# Mutational analysis of a nanobody designed against toxin ChpB

The target was toxin ChpB from Betaproteobacteria.

Target sequence: MKRGVPERGDILHLDLNPTFGHEERGRRYVLALSVEEFNRLGLCLVAPITQGATFDRLHGFAVPLSGAGLETQGIVMCAQLRVVAFKERGARFVERVPPYVIDDVLARAKTLLD

Starting nanobody, numbered sequentially along the chain: EVQLVESGGGLVQPGGSLTLSCAASGFLSDDYLVAWYRQAPGKKRELVAGITGKEEKAYMDSVKGRFTISRDNAKNSVYLQMNSLRAEDTAVYYCATIDLFSLLGILKAEDFLLWGQGTLVTVSS

A model of the two together, with the target as the first chain:
Amino acid sequence: MKRGVPERGDILHLDLNPTFGHEERGRRYVLALSVEEFNRLGLCLVAPITQGATFDRLHGFAVPLSGAGLETQGIVMCAQLRVVAFKERGARFVERVPPYVIDDVLARAKTLLD
Amino acid sequence: EVQLVESGGGLVQPGGSLTLSCAASGFLSDDYLVAWYRQAPGKKRELVAGITGKEEKAYMDSVKGRFTISRDNAKNSVYLQMNSLRAEDTAVYYCATIDLFSLLGILKAEDFLLWGQGTLVTVSS
């Protein structure tokens, strides 16, 4: 993450609740999917990272982080993409995933449009 | 299929204001980002502001605080309110939709679903 701008493959910690929404308040880990050139606008396409084990119906669209040498644990939910205004959501850089993780996530996410 | 038509451009003095409109002929679903781009003569097209269906909004640094993007779903329209205009804001302004699939790749001109003729904004004494 350069100068407060996420890069593709960065894990961010941010508030996913709507600014004025009624959803449960909480900060979540997400994986940045869009490139820095887009993200400089202040928007970023992200996939949430869940630490629950219960999303069996998303097996083809779930990429585990275990075994990647990361501090962040969980599963990247490749079917739950969102574009977020990351500055307003208090995004904090956590770490960067290895290339094979981001490549796998991007490949699975792209199949959602087939 | 969504088609976009830009309007509201014109000649304005430095410090002046203009409102650009981007009217859509189809649904502006949550699956699309609507963005304003601009291109000045001899320069690369640059992303000025964007708004999602859930009203996530962002702006390039040089227009932040001066430009406001908004949408009106009842009118299928997105607006760019431009205040405190400067000579450097002179450009042809385009609106476009960008789907989530395009954000998984490298953004290219062909990744936009719609691409209007543009509306000229000239900021000059």
């Amino acid at each position: 993450m350069k100068r407060g701008v996420p890069e593709r493959g960065d894990i961010l910690h941010l508030d996913l609740n709507p600014t004025f929404g009624h959803e449960e308040r909480g900060r979540r880990y997400v994986l940045a999917l869009s490139v820095e050139e887009f993200n400089r606008l202040g928007l970023c396409l992200v996939a949430p990272i869940t630490q629950g084990a219960t999303f069996d119906r998303l097996h083809g669209f779930a990429v585990p982080l275990s075994g990647a040498g990361l501090e962040t644990q969980g599963i990247v939910m490749c079917a739950q993409l969102r574009v977020v205004a990351f500055k307003e959501r208090g995004a904090r850089f956590v770490e960067r995933v290895p290339p094979y993780v981001i490549d796998d996530v991007l490949a699975r996410a792209k199949t959602l449009l087939d | 299929e969504v088609q976009l038509v830009e309007s509201g451009g014109g000649l304005v003095q430095p410090g002046g204001s203009l409102t650009l409109s981007c009217a859509a002929s189809g649904f502006l679903s949550d699956d699309y980002l609507v963005a304003w781009y601009r291109q000045a003569p001899g320069k690369k097209r640059e992303l000025v502001a964007g708004i999602t269906g859930k009203e996530e909004k962002a702006y390039m640094d040089s227009v932040k605080g001066r430009f406001t993007i908004s949408r009106d779903n009842a009118k299928n329209s997105v607006y760019l309110q431009m205040n405190s205009l400067r000579a450097e804001d002179t450009a042809v302004y385009y609106c476009a939709t960008i789907d989530l699939f395009s954000l998984l790749g490298i953004l290219k001109a062909e990744d936009f679903l719609l691409w209007g003729q543009g509306t000229l904004v000239t900021v000059s004494s």

All structures and effects on binding were computational predictions rather than measurements.

## 1. Mutant G50→H/T52→G/Y59→T/L104→H

The predicted effect of G50→H, T52→G, Y59→T and L104→H on binding was strongly detrimental. In the parent, CDR3 residue L104 lay against target L33, L45, A109 and K110. In CDR2, T52 rested on target V83, while G50 and Y59 grazed target L41. The mutant could not be placed reliably on the target. Polar histidine plausibly suited the largely hydrophobic surroundings of L104 poorly, although any of the four mutations could have contributed.

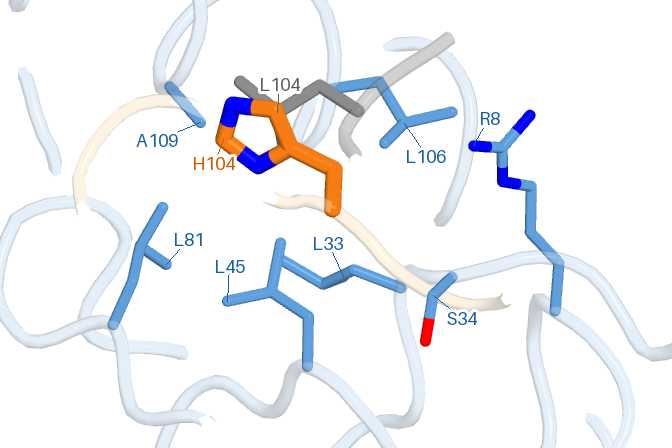
L104→H overlaid on the parent's pose near target L33, L45 and A109, with the old side chain gray, the new one orange and target residues blue. The close-ups each come from a single predicted structure, whose polar contacts are dashed; the text follows the consensus of the predictions, so the two can differ.

## 2. Mutant L33→V/E56→L/L103→Y

Owing to L33→V, E56→L and L103→Y, the complex was predicted to weaken greatly. Binder E56 had formed a salt bridge with target R89 and a hydrogen bond to the backbone of target A85, neither of which a leucine side chain can make. Binder L33 and L103 had both contacted target F38. No dependable binding mode emerged, so the loss of the carboxylate was only one possible cause.

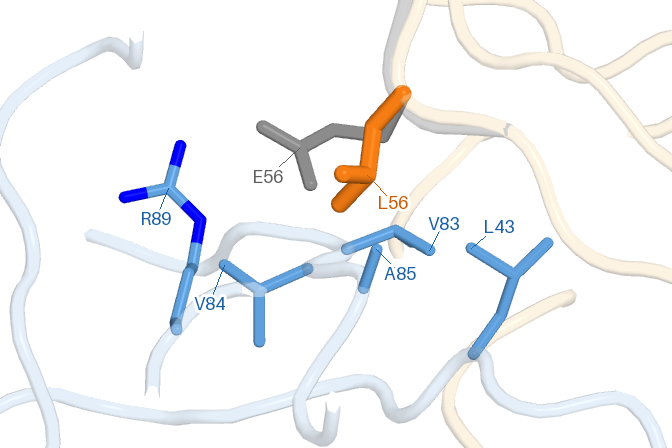
E56→L overlaid on the parent's pose beside target V84, A85 and R89.

## 3. Mutant G50→R/E56→R/L100→G/L103→F

Introducing G50→R, E56→R, L100→G and L103→F into the binder sharply decreased its predicted affinity and left its orientation uncertain. Arginine at position 56 would have confronted target R89 with a like charge. Glycine removed a side chain that had brushed target L45, L81 and V83, and a rigid phenylalanine may have fitted poorly where L103 had met target F38 and L45.

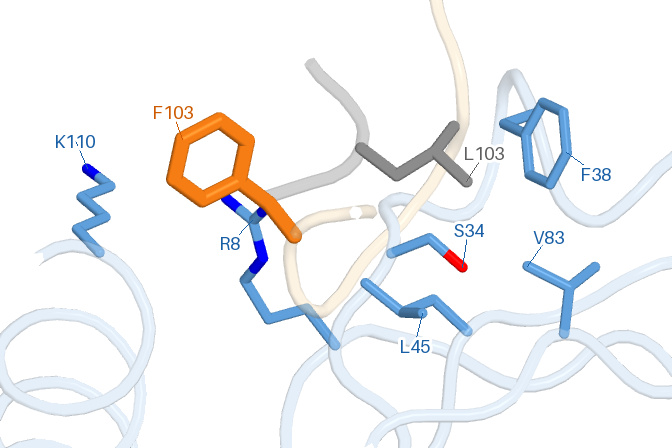
L103→F overlaid on the parent's pose near target F38, L45 and V83.

## 4. Mutant L103→Y/L104→F/G105→K

Applied to this binder, L103→Y, L104→F and G105→K were predicted to be highly detrimental to binding. The two leucines had covered the hydrophobic surface around target L45, and G105 had lain close to target R8. Without a reliable model of the mutant complex, two explanations remained open: the aromatic rings may have been too bulky, or the new lysine may have been repelled by the arginine.

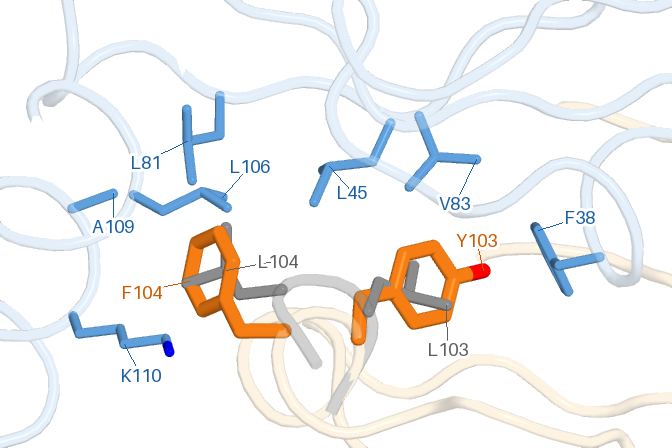
L104→F and L103→Y with target F38, L45, L81 and K110.

## 5. Mutant L33→V/E56→D/L107→T

The computed effect of L33→V, E56→D and L107→T on binding was favorable, and this mutant became the parent. D56 kept the salt bridge to target R89 and the hydrogen bond to the target A85 backbone, and now packed against A85 as well as V84. The shorter acid may therefore have fitted more snugly, though its contribution was not isolated. Binder residue 33, in CDR1, exchanged target F38 for V83, and T107 made slight contact with target V35 and E37.

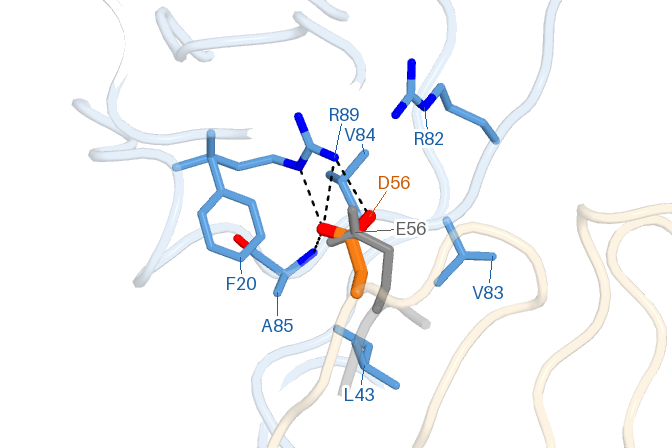
E56→D beside target V84, A85 and R89.

## 6. Mutant V33→Y/L104→Y/T107→K

With V33→Y, L104→Y and T107→K, the modelled complex weakened severely and had no well-defined geometry. In the parent, L104 was surrounded by target L33, L45, L81, A109 and K110, a site probably ill suited to a large ring bearing a hydroxyl. The other tyrosine replaced a compact valine against target V83 and may have added crowding.

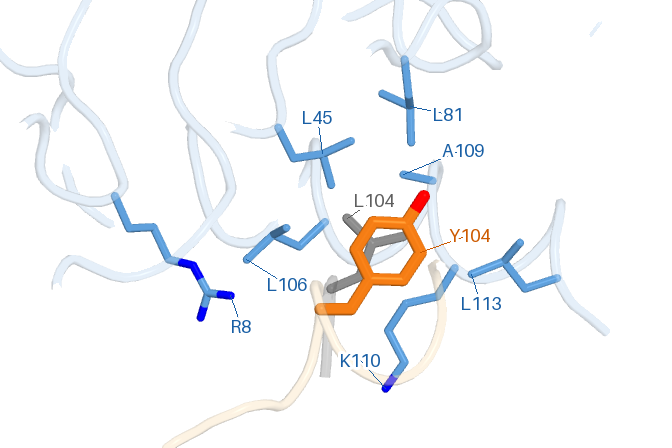
L104→Y among target L45, L81, A109 and K110.

## 7. Mutant T52→W/D56→E/K108→H/A109→W

Introducing T52→W, D56→E, K108→H and A109→W left the predicted affinity essentially unchanged, and the parent was retained. W52 reached target R82, E56 added a salt bridge to that residue, and W109 lay against target E37 and F38. However, binder residues 56, 100 and 108 lost their packing against target A85, L81 and E37, respectively. Gains and losses may have cancelled, and positions 52 and 109 appeared able to accommodate bulk.

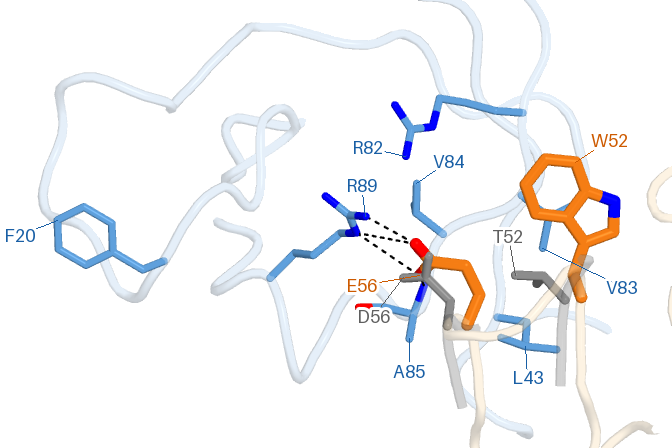
D56→E and T52→W near target R82, V83 and R89.

## 8. Mutant L100→F/L103→Q/K108→Y/A109→M

Applied together, L100→F, L103→Q, K108→Y and A109→M were predicted to be very harmful to binding. Binder L100 and L103 had shared target L45, while K108 had leaned on target E37. A polar amide at position 103 or a larger ring at 100 could have disrupted the hydrophobic cluster, but the mutant's placement was too uncertain to tell.

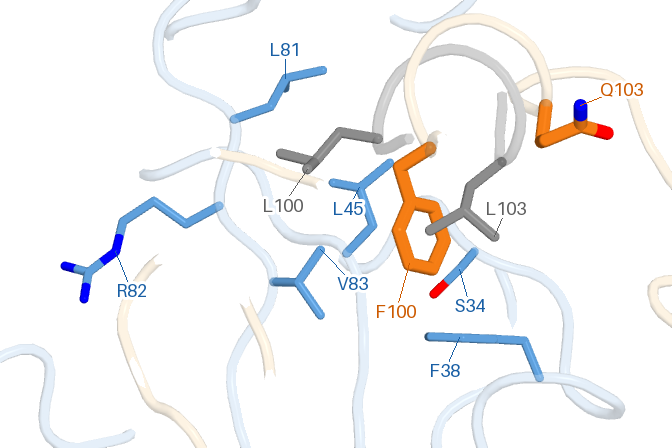
L100→F and L103→Q with target F38, L45 and L81.

## 9. Mutant T52→G/K57→E/L103→S

The predicted effect of T52→G, K57→E and L103→S was strongly unfavorable, and no trustworthy complex was obtained. Glycine and serine presumably gave up much of the packing that T52 and L103 had made against target V83, F38 and L45. The charge reversal at binder position 57 might also have brought an acid near target E88.

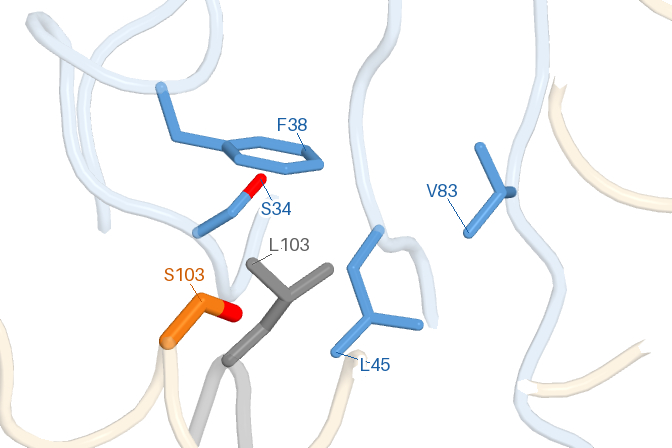
L103→S near target S34, F38, L45 and V83.

## 10. Mutant G50→K/A109→M

Owing to G50→K and A109→M, the complex was predicted to weaken greatly, and its arrangement was unresolved. Binder A109, at the edge of target F38, had accepted tryptophan in mutant 7, which made the lysine the likelier cause. G50 lay just within reach of target L41 and L43, where a long, charged side chain would probably be hard to accommodate.

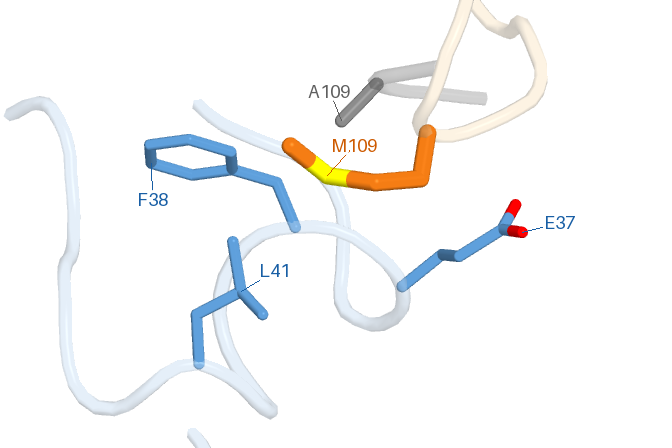
Binder A109→M beside target E37, F38 and L41.

## 11. Mutant Y59→K/L104→D

Introducing Y59→K and L104→D greatly decreased the computed affinity. Binder residue 59 grazed target L41 both before and after. By contrast, D104 lost all of the leucine's packing and its backbone hydrogen bond to target R8, keeping only a glancing contact with that residue. Binder L100 also ceased to pack against target L81. The cost of burying a carboxylate in a hydrophobic site was the most plausible explanation.

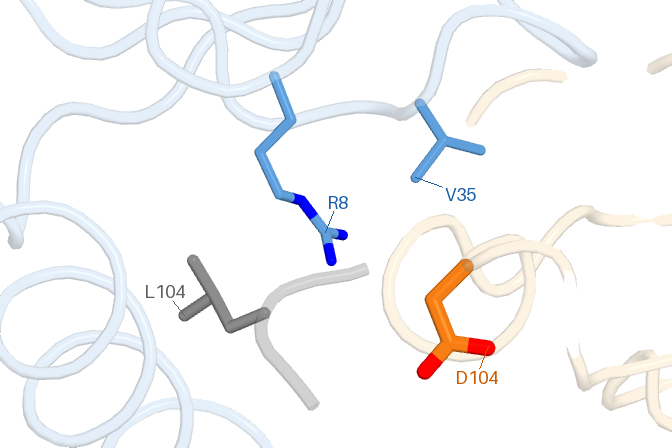
L104→D near target R8 and V35, with the parent overlaid on the mutant's pose.

## 12. Mutant F101→L/A109→L

Applied to this binder, F101→L and A109→L were predicted to be beneficial for binding, and both were carried forward. L101 preserved the contact with target L113 and added target K110. Whereas alanine had scarcely reached target F38, L109 packed against both F38 and E37 and made a backbone hydrogen bond to the latter. Together, these gains apparently outweighed the loss of packing between binder L100 and target L81.

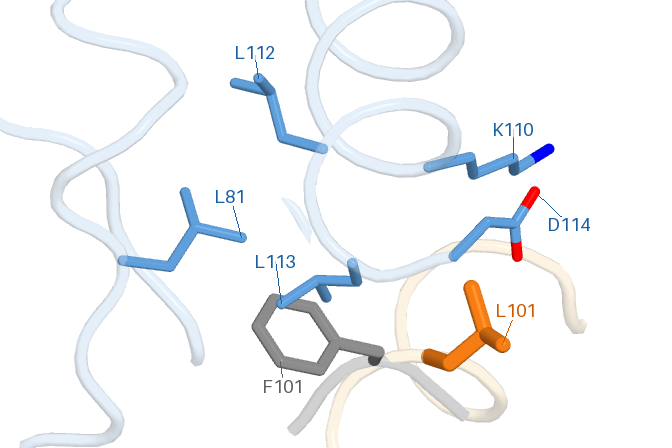
F101→L with target K110, L113 and D114.

## 13. Mutant T52→V/D56→Y/I98→F/L101→V

The modelled effect of T52→V, D56→Y, I98→F and L101→V on binding was severely detrimental. Y56 made only marginal contacts, forfeiting the aspartate's salt bridges to target R82 and R89 and its hydrogen bond to target A85. V52 and V101 lost target L43 and K110, respectively, although F98 gained packing against target F38. Removal of the acid was probably a major factor.

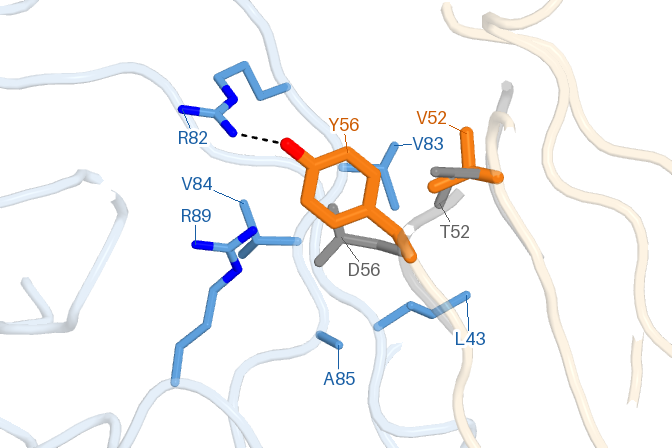
D56→Y and T52→V near target R82, V83, A85 and R89.

## 14. Mutant T52→S/K54→N/A58→V/L113→F

Owing to T52→S, K54→N, A58→V and L113→F, the complex was predicted to strengthen, and this mutant became the parent. S52 and N54 each formed a hydrogen bond to the backbone of target V83, and replacing K54 removed a positive charge near target R82. V58 kept target G42 and L43 but relinquished L41, which binder F113 now engaged. Short polar side chains seemed well matched to the accessible target backbone, although no single mutation could be credited.

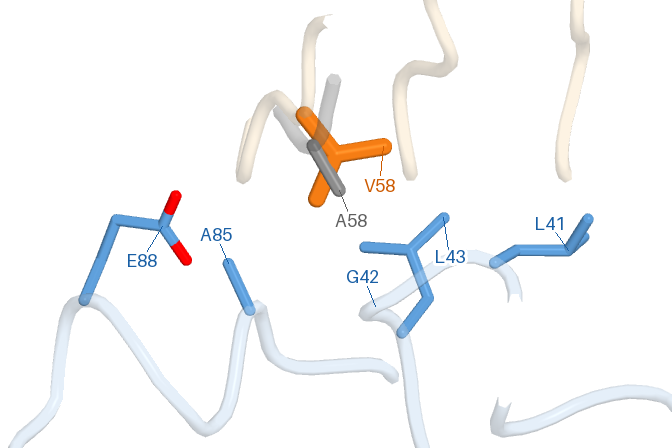
A58→V beside target L41, G42 and L43.

## 15. Mutant V34→L/D99→S

Introducing V34→L and D99→S left the predicted affinity about the same, and neither was kept. Although they lay in CDR1 and CDR3, these binder positions made no persistent contact with the target before or after mutation, consistent with the neutral result.

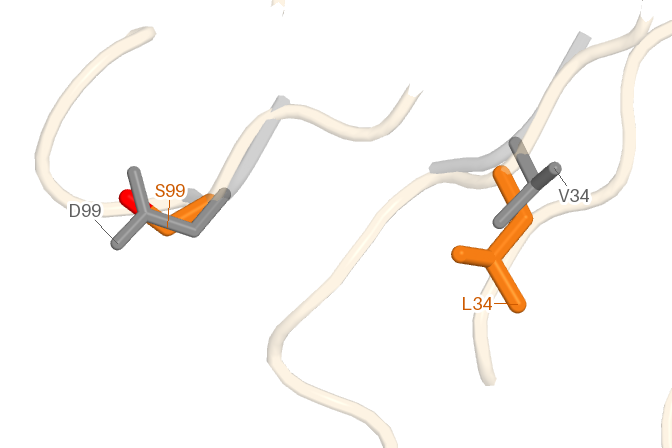
V34→L and D99→S, with no target residue close enough to be drawn.

## 16. Mutant V33→Y/D56→E/L103→Y/F113→I

In combination, V33→Y, D56→E, L103→Y and F113→I were predicted to be highly detrimental to binding. E56 preserved the aspartate's polar interactions and Y33 found hydrophobic partners. However, Y103 moved from target F38 to V35 and lost the backbone hydrogen bond to target R8, while I113 no longer reached target L41. Binder S52 also lost its hydrogen bond, and L100 and L101 lost packing, suggesting that the tyrosines had shifted the wider interface.

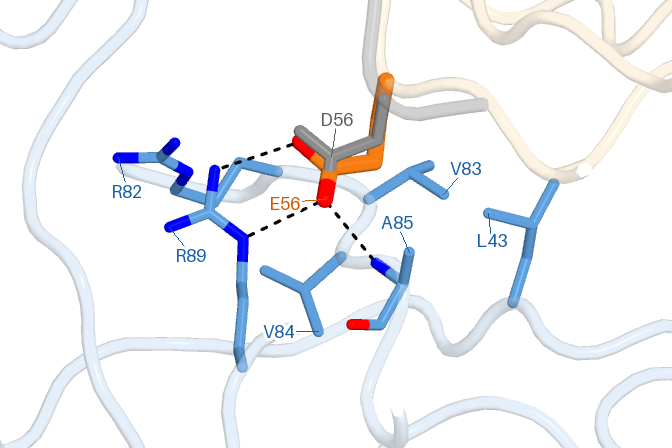
D56→E with target L43, V83, A85 and R89.

## The final design and the preferences of ChpB

Mutant 14 was the best design overall and was predicted to bind far better than the starting nanobody. It carried L33→V, T52→S, K54→N, E56→D, A58→V, F101→L, L107→T, A109→L and L113→F.

Final sequence: EVQLVESGGGLVQPGGSLTLSCAASGFLSDDYVVAWYRQAPGKKRELVAGISGNEDKVYMDSVKGRFTISRDNAKNSVYLQMNSLRAEDTAVYYCATIDLLSLLGITKLEDFFLWGQGTLVTVSS

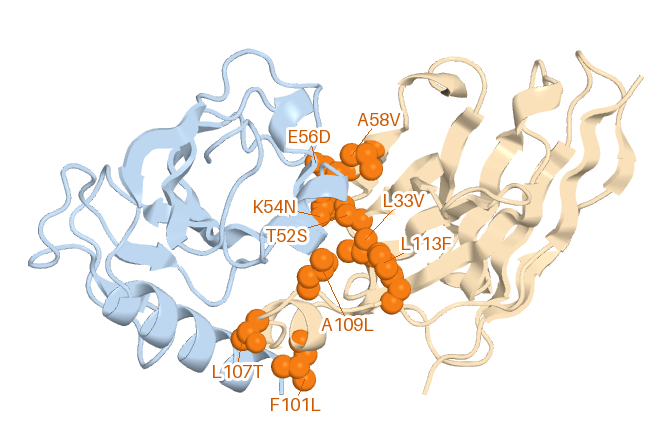
The final complex, with the target pale blue, the binder pale orange and side chains that differ from the start shown as orange spheres.

The predictions favored leucines at CDR3 positions 100, 101, 103 and 104, covering target F38, L45, L81, K110 and L113, while the loop's backbone formed hydrogen bonds to target R8. Binder V33, L47, V58, L109, F112 and F113 extended this nonpolar packing over target E37, F38, L41 and L43. In CDR2, they favored an acid at position 56, aspartate in the best design, facing target R89 and the A85 backbone, together with small hydrogen-bonding residues at 52 and 54 beside target V83.

The predictions disfavored aromatic or polar replacements for binder L103 and L104, loss of the acid at 56, large polar or basic residues at 50, and tyrosine at 33. Because each was tested only alongside other mutations, these preferences were inferences from recurring patterns. Overall, the modelled ChpB surface preferred leucines on its hydrophobic patch and short polar side chains along the neighboring strand.